# Designing a minibinder against a YheC/YheD family protein

An arginine sits in a loop of our target, a YheC/YheD family protein from Paenibacillus. It offers a binder two kinds of chemistry: a charged tip for salt bridges and hydrogen bonds, and a hydrocarbon stem for packing.

Target sequence: MLTQAGEPFDIRVLMQKNDRGRWAMTGMAARIGTPDSITSNLHGGGRAVSVLPFLKREYDPERAERLMEQLHAYSERIPPLLEARHGRLMEVGLDYGIDREARMWLLEVNSKPGRTVFRQTGEREAAVKSVENPILYARYVLGRHLRRVSP

Starting minibinder, 69 residues: MLTLDEAVAILRELARSGAAASVDADPARGRYRFAFRDESDDGESLDLVIDLEPQEGEGEKFAVAAYLQ

Folding the sequences together gives this model.
Amino acid sequence: MLTQAGEPFDIRVLMQKNDRGRWAMTGMAARIGTPDSITSNLHGGGRAVSVLPFLKREYDPERAERLMEQLHAYSERIPPLLEARHGRLMEVGLDYGIDREARMWLLEVNSKPGRTVFRQTGEREAAVKSVENPILYARYVLGRHLRRVSP
Amino acid sequence: MLTLDEAVAILRELARSGAAASVDADPARGRYRFAFRDESDDGESLDLVIDLEPQEGEGEKFAVAAYLQ
């Protein structure tokens, strides 16, 4: 939605299954710029910043903390609901909007989320996990198969 | 942080262990697709697909996508 300065923004959350096959939050970022630049040609259009400092600036510290709690709570609940309706997934990108009344809206669900945003925010652990978790999940899947066929 | 070559090496090793794993590689372009059979406790069988490709202008960095189909 819009910052105080009238810039469009959203909050991207990356959810992935981990090395135990369970949904976990890998990272989040505030993306500021044109929402249309979030397609495959994003490199000229926007910037990414850490979420909590951004929310504290755009709202207030108390609202920012509640919004962070909501981001975690919704992001933990949504992927299992998507799987119940649409079949199994391994990762999803969740794009949230936040309005002037600090109400949160799920704007988009991405089945092939990008990861470059975490390098822009400087969140190195999130950037590393985003690449490693798919590989660790493949190991988990193989381990389940071997246990099933080798009792 | 893994390089593309390290990620490919790990996934090739995993593929050798899998009964239904497959590999589709274009090494000249640095593009790889790995598919692993994933059978859930519900008995539904899907392929876990992992796509790797280089990120232009980022040196040895690469993009990854993972999905079930």

In the starting model, that arginine, Arg88, met the binder's Asp38, Leu46 and Leu68, while the binder's first helix and several strands covered a helical stretch of the target. All structures and binding effects described here are computed estimates, and confirming them would take experiments.

## Round 1: I10V/D38H

Swapping in I10V/D38H gave a weaker predicted binder, so the starting design remained the baseline. The binder's helical Ile10 had rested against target Ile135, and Asp38, on its second strand, had formed salt bridges with target Arg88 and Arg144. Losing the negative charge may have hurt, but the mutant could not be placed reliably, and neither mutation could be blamed alone.

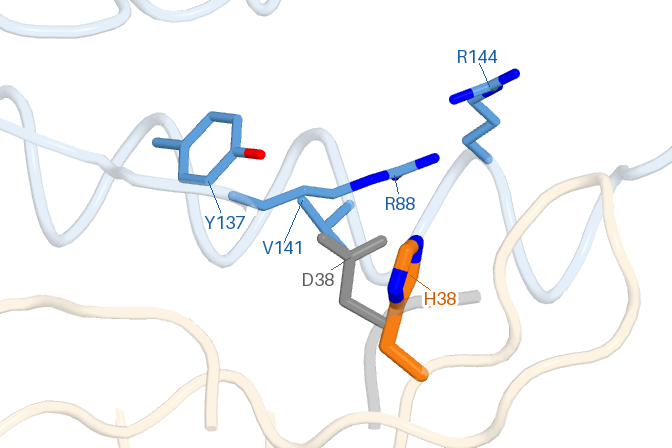
D38H beside target Arg88, Tyr137, Val141 and Arg144, with the old side chain gray, the new one orange and target residues blue. These views use one predicted model apiece and draw its polar contacts as dashes; the text counts only contacts that most of the models share.

## Round 2: L14F

When the binder took on L14F, its predicted engagement was preserved, and the baseline stood. On the binder's helix, Leu14 had touched target Ala138, Arg139 and Leu142. The ring traded Leu142 for Ile135, apparently an even exchange, although binder Asp38 also gained a hydrogen bond to target Tyr137.

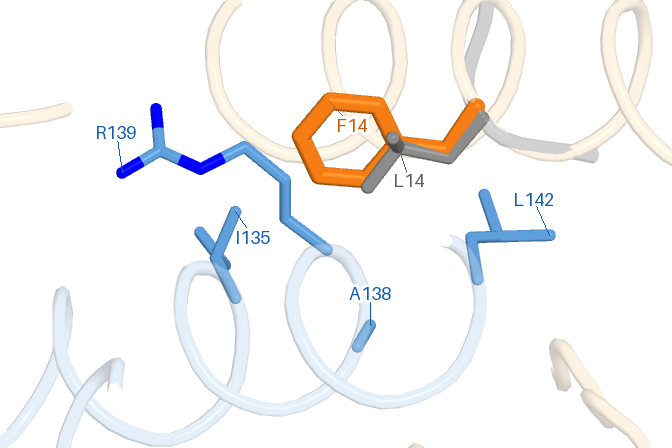
L14F beside target Ile135, Ala138, Arg139 and Leu142.

## Round 3: E58Q

E58Q seemed to leave computed affinity where it was, and was not kept. Glu58, in a binder loop, had only grazed target Thr116 and Arg119, so its charge may have mattered little. The mutant's placement was too uncertain to show what glutamine did.

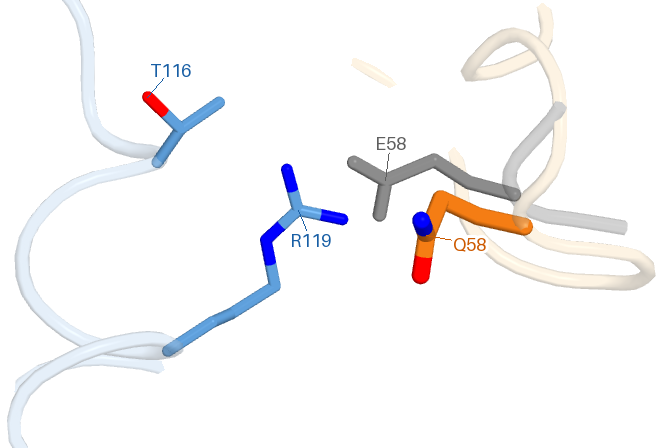
E58Q near target Thr116 and Arg119.

## Round 4: L68F

With L68F, the design ranked far above the baseline in predicted binding and replaced it. Leu68, on the binder's fourth strand, had lain against target Arg88 and Leu89. Phenylalanine kept both and reached Met90 and Tyr137, while binder Ser40 gained a hydrogen bond to Arg88. The broad ring probably filled space between the target's loop and helix that leucine could not span.

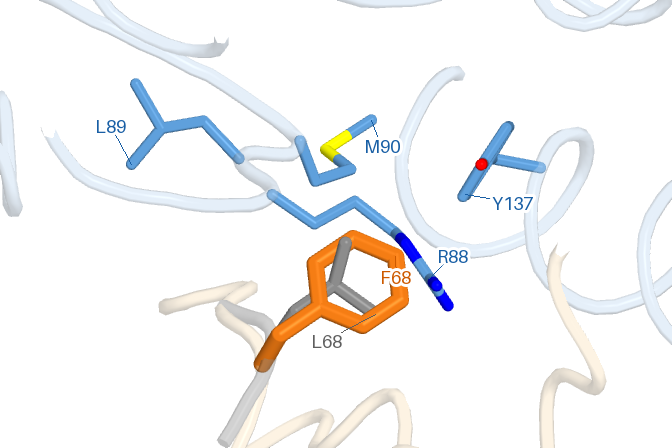
L68F among target Arg88, Leu89, Met90 and Tyr137.

## Round 5: L14Y

In the presence of L14Y, modeled binding appeared enhanced, and the mutation was carried forward. In the baseline model, binder Leu14 had contacted only target Arg139, whereas tyrosine also covered Ile135 and Ala138. Elsewhere, binder Leu48 picked up target Val141, and Ser40 lost its bond to Arg88.

Wider coverage of the helix may have helped. However, phenylalanine had reached the same residues on an earlier baseline without benefit, so the contacts did not fully explain the gain.

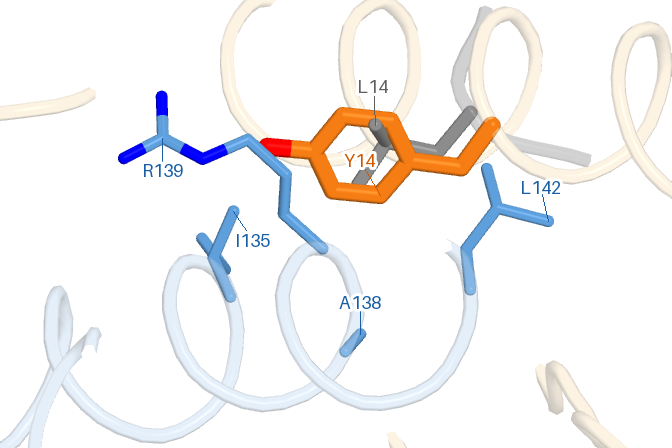
L14Y beside target Ile135, Ala138, Arg139 and Leu142.

## Round 6: A19L

The modeled complex suggested that A19L did not change binding, and it was set aside. Ala19, in a binder loop, had no consistent partner, and leucine merely brushed target His145, probably too lightly to matter. A backbone hydrogen bond between binder Glu44 and target Arg88 disappeared without evident cost.

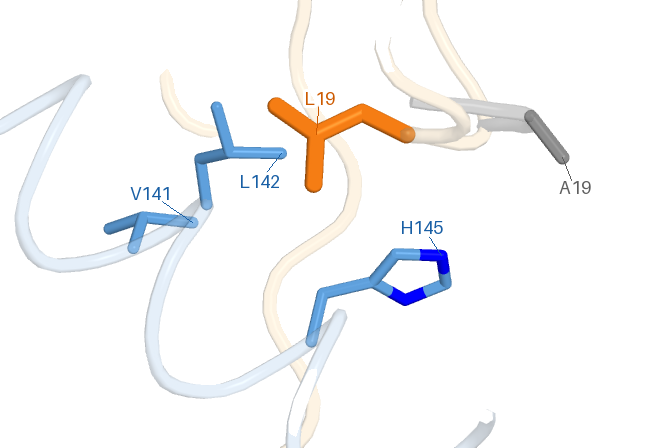
A19L near target Val141, Leu142 and His145.

## Round 7: V64T/F68L

Swapping in V64T/F68L produced a far weaker predicted binder, and both mutations were discarded. On the binder's fourth strand, Val64 had nestled against target Arg115, Val131 and Pro134. Threonine kept the backbone hydrogen bond to Arg115 and added another bond to it, but packed only against Val131. Leu68 gave up target Met90 and Tyr137, and binder Met1, Tyr14 and Glu44 also lost contacts.

Undoing round 4 plausibly explained much of the drop. A hydroxyl in a greasy spot may have added to it, but V64T was never tested alone.

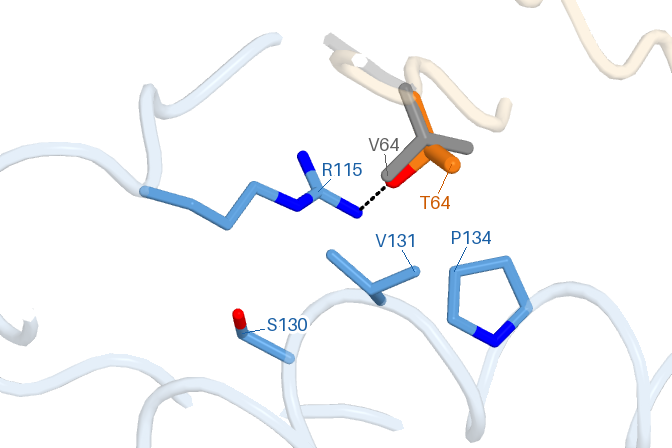
V64T among target Arg115, Ser130, Val131 and Pro134.

## Round 8: D38I

Once the binder took on D38I, its predicted engagement was impaired, so aspartate stayed. Isoleucine still touched target Val141 but lost the salt bridges to Arg88 and Arg144 and the backbone hydrogen bond to Arg88. Among other shifts, binder Glu39 lost its backbone bond to Arg144. A purely hydrocarbon side chain presumably had little to offer these positively charged groups.

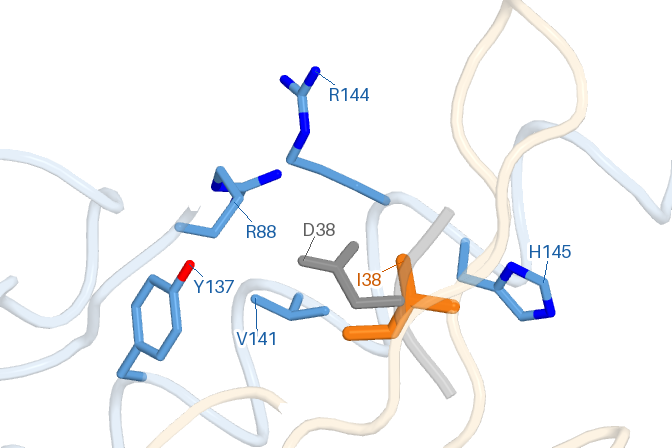
D38I beside target Arg88, Tyr137, Val141, Arg144 and His145.

## Round 9: S40A/F68Y

S40A/F68Y seemed to leave computed affinity higher, and the pair entered the baseline. Binder Tyr68 kept the ring's packing against target Arg88, Leu89 and Tyr137, let go of Met90 and formed a hydrogen bond with Tyr137. Position 40, on the binder's second strand, only skimmed the target as either serine or alanine. The new hydrogen bond was an appealing explanation, but the effects of the two mutations could not be separated.

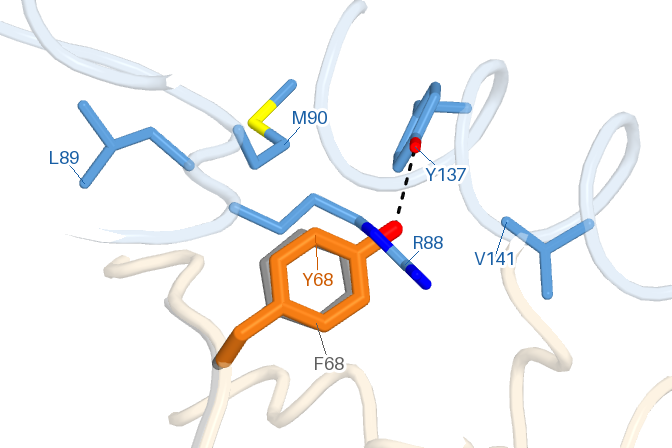
F68Y among target Arg88, Leu89, Met90, Tyr137 and Val141.

## Round 10: R12Q/F62W

With R12Q/F62W, the design ranked alongside the baseline in predicted binding and was not adopted. Position 12, on the binder's helix, made no lasting contact before or after. On its fourth strand, Trp62 leaned on target Val131 just as Phe62 had, so the larger ring apparently found nothing extra. Binder Met1 also reached Val131, while Glu58 lost a salt bridge that it had by then formed with target Arg119.

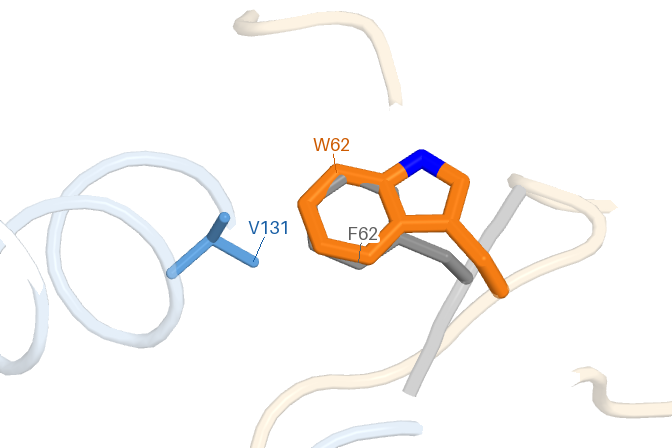
F62W beside target Val131.

## Round 11: M1G

In the presence of M1G, modeled binding appeared unaffected, and the baseline was retained. The binder's first residue had rested on target Ala127 and Val128, whereas glycine made only glancing contact with Arg124 and Val128. Chain ends are often mobile, which may be why this packing was worth so little.

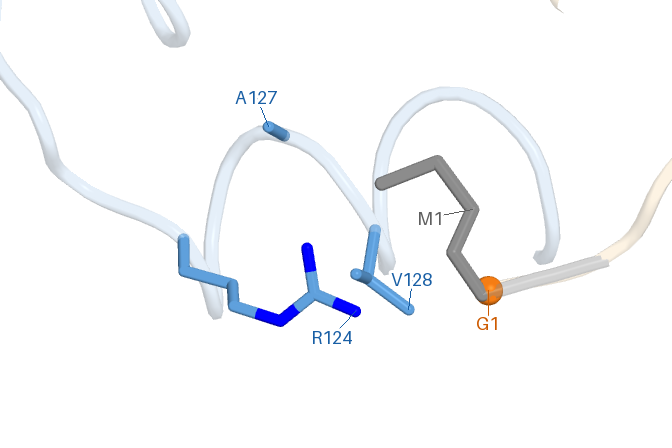
M1G near target Arg124, Ala127 and Val128.

## Round 12: A19L/F62W

The modeled complex suggested that A19L/F62W made no real difference to binding, so neither was kept. Binder Leu19 now settled against target Leu142 and His145, where alanine had scarcely reached His145, and Trp62 again met only target Val131. Binder Tyr14 gained a hydrogen bond to the backbone of target Ile135, but Glu58 lost its salt bridge. These changes may have been minor or may have canceled out.

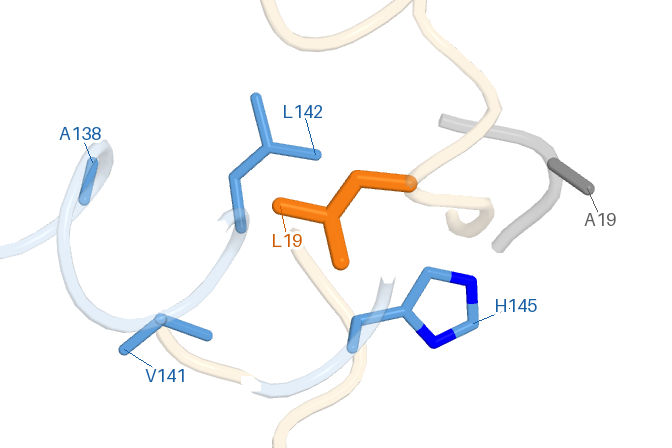
A19L near target Ala138, Val141, Leu142 and His145, with the old binder laid onto the new pose.

## Round 13: A19L

Swapping in A19L alone gave a design predicted to bind just like the baseline, which stayed in place. Leucine again turned a marginal contact into packing against target Leu142 and His145, and binder Glu58 again parted from target Arg119. Extra hydrophobic bulk in this loop seemed to bring no net benefit.

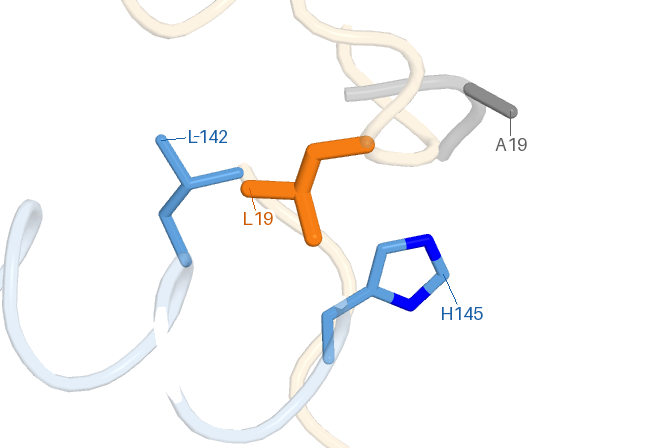
A19L beside target Leu142 and His145.

## Round 14: D38Y/E58W

When the binder took on D38Y/E58W, its predicted engagement was preserved, leaving the baseline as it was. Both positions gave up salt bridges. However, Tyr38 hydrogen-bonded to target Arg88 and lay against Arg88, Val141 and Arg144, while Trp58 met target Arg119 through packing and a backbone hydrogen bond. Aromatic rings often pair well with arginine, which may have compensated, though one mutation could also have masked the other.

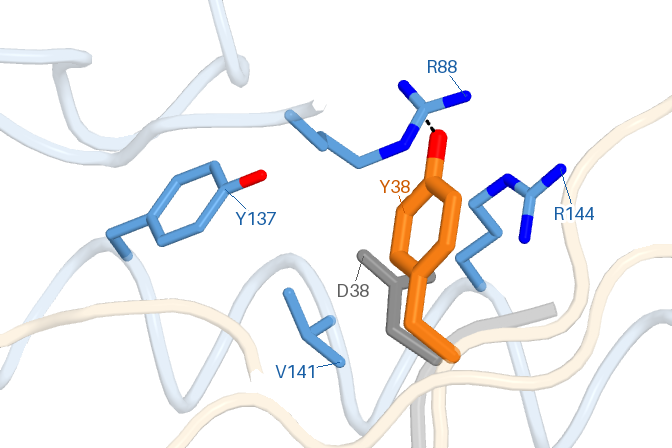
D38Y beside target Arg88, Tyr137, Val141 and Arg144.

## Round 15: D38I

D38I seemed to leave computed affinity lower on this baseline too, and was dropped. Isoleucine again kept target Val141 while losing Arg88 and Arg144. Binder Phe36 shifted from target Ala138 to Leu142, Leu48 lost target Met90, and Tyr14 gained a bond to the backbone of target Ile135. The repeat supported the idea that position 38 needed to engage the arginines.

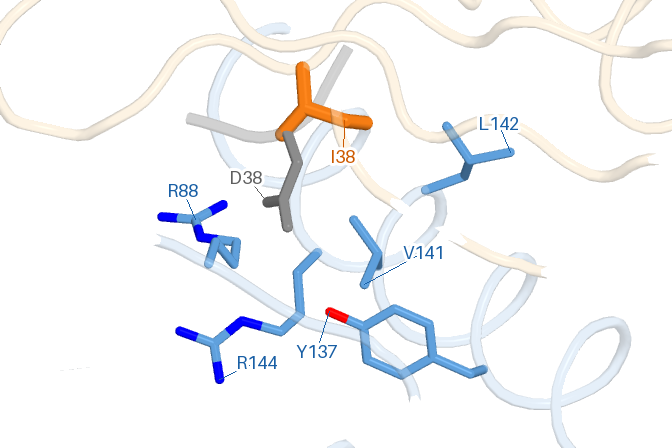
D38I among target Arg88, Tyr137, Val141, Leu142 and Arg144.

## Round 16: R12Q

With R12Q, the design ranked level with the baseline in predicted binding and did not replace it. Neither arginine nor glutamine at this position on the binder's helix held a steady target contact, the likely reason that nothing changed.

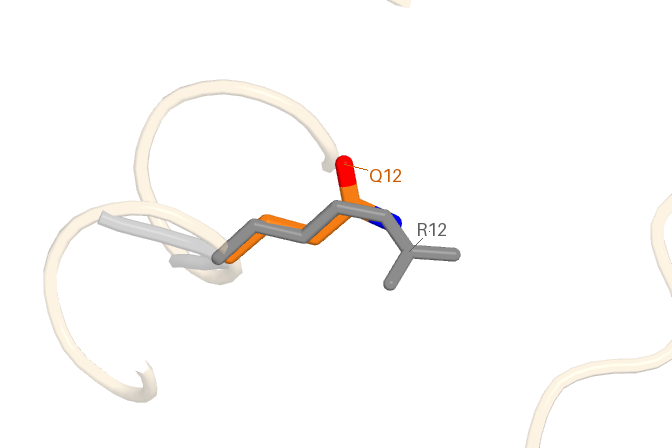
R12Q, with no target residue close enough to be drawn.

## The final design: L14Y/S40A/L68Y

The best design emerged from round 9. It was predicted to bind far better than the start, with a confidently modeled interface.

Final sequence: MLTLDEAVAILREYARSGAAASVDADPARGRYRFAFRDEADDGESLDLVIDLEPQEGEGEKFAVAAYYQ

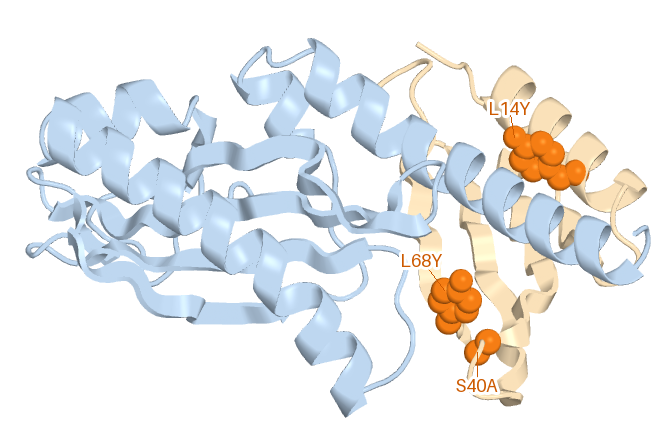
The whole final complex, with the target pale blue, the binder pale orange and the L14Y/S40A/L68Y side chains as orange spheres.

## What this target wants from a binder

The predictions most clearly favored an aromatic ring at binder position 68, spanning target Arg88, Leu89 and Tyr137. Tyrosine, paired with Ala40, did best there. They also favored tyrosine at binder position 14, against target Ile135, Ala138 and Arg139, and a partner for target Arg88 and Arg144 at position 38. Aspartate filled that role, while tyrosine was tolerated alongside Trp58. Between these sites, binder Leu48, Val64 and Ala66 supplied hydrophobic packing, though none was tested alone.

The models argued against isoleucine at position 38 and against the pairs I10V/D38H and V64T/F68L. The mutations tried at binder positions 1, 12, 19, 58 and 62 brought no predicted gain, even when they added contacts.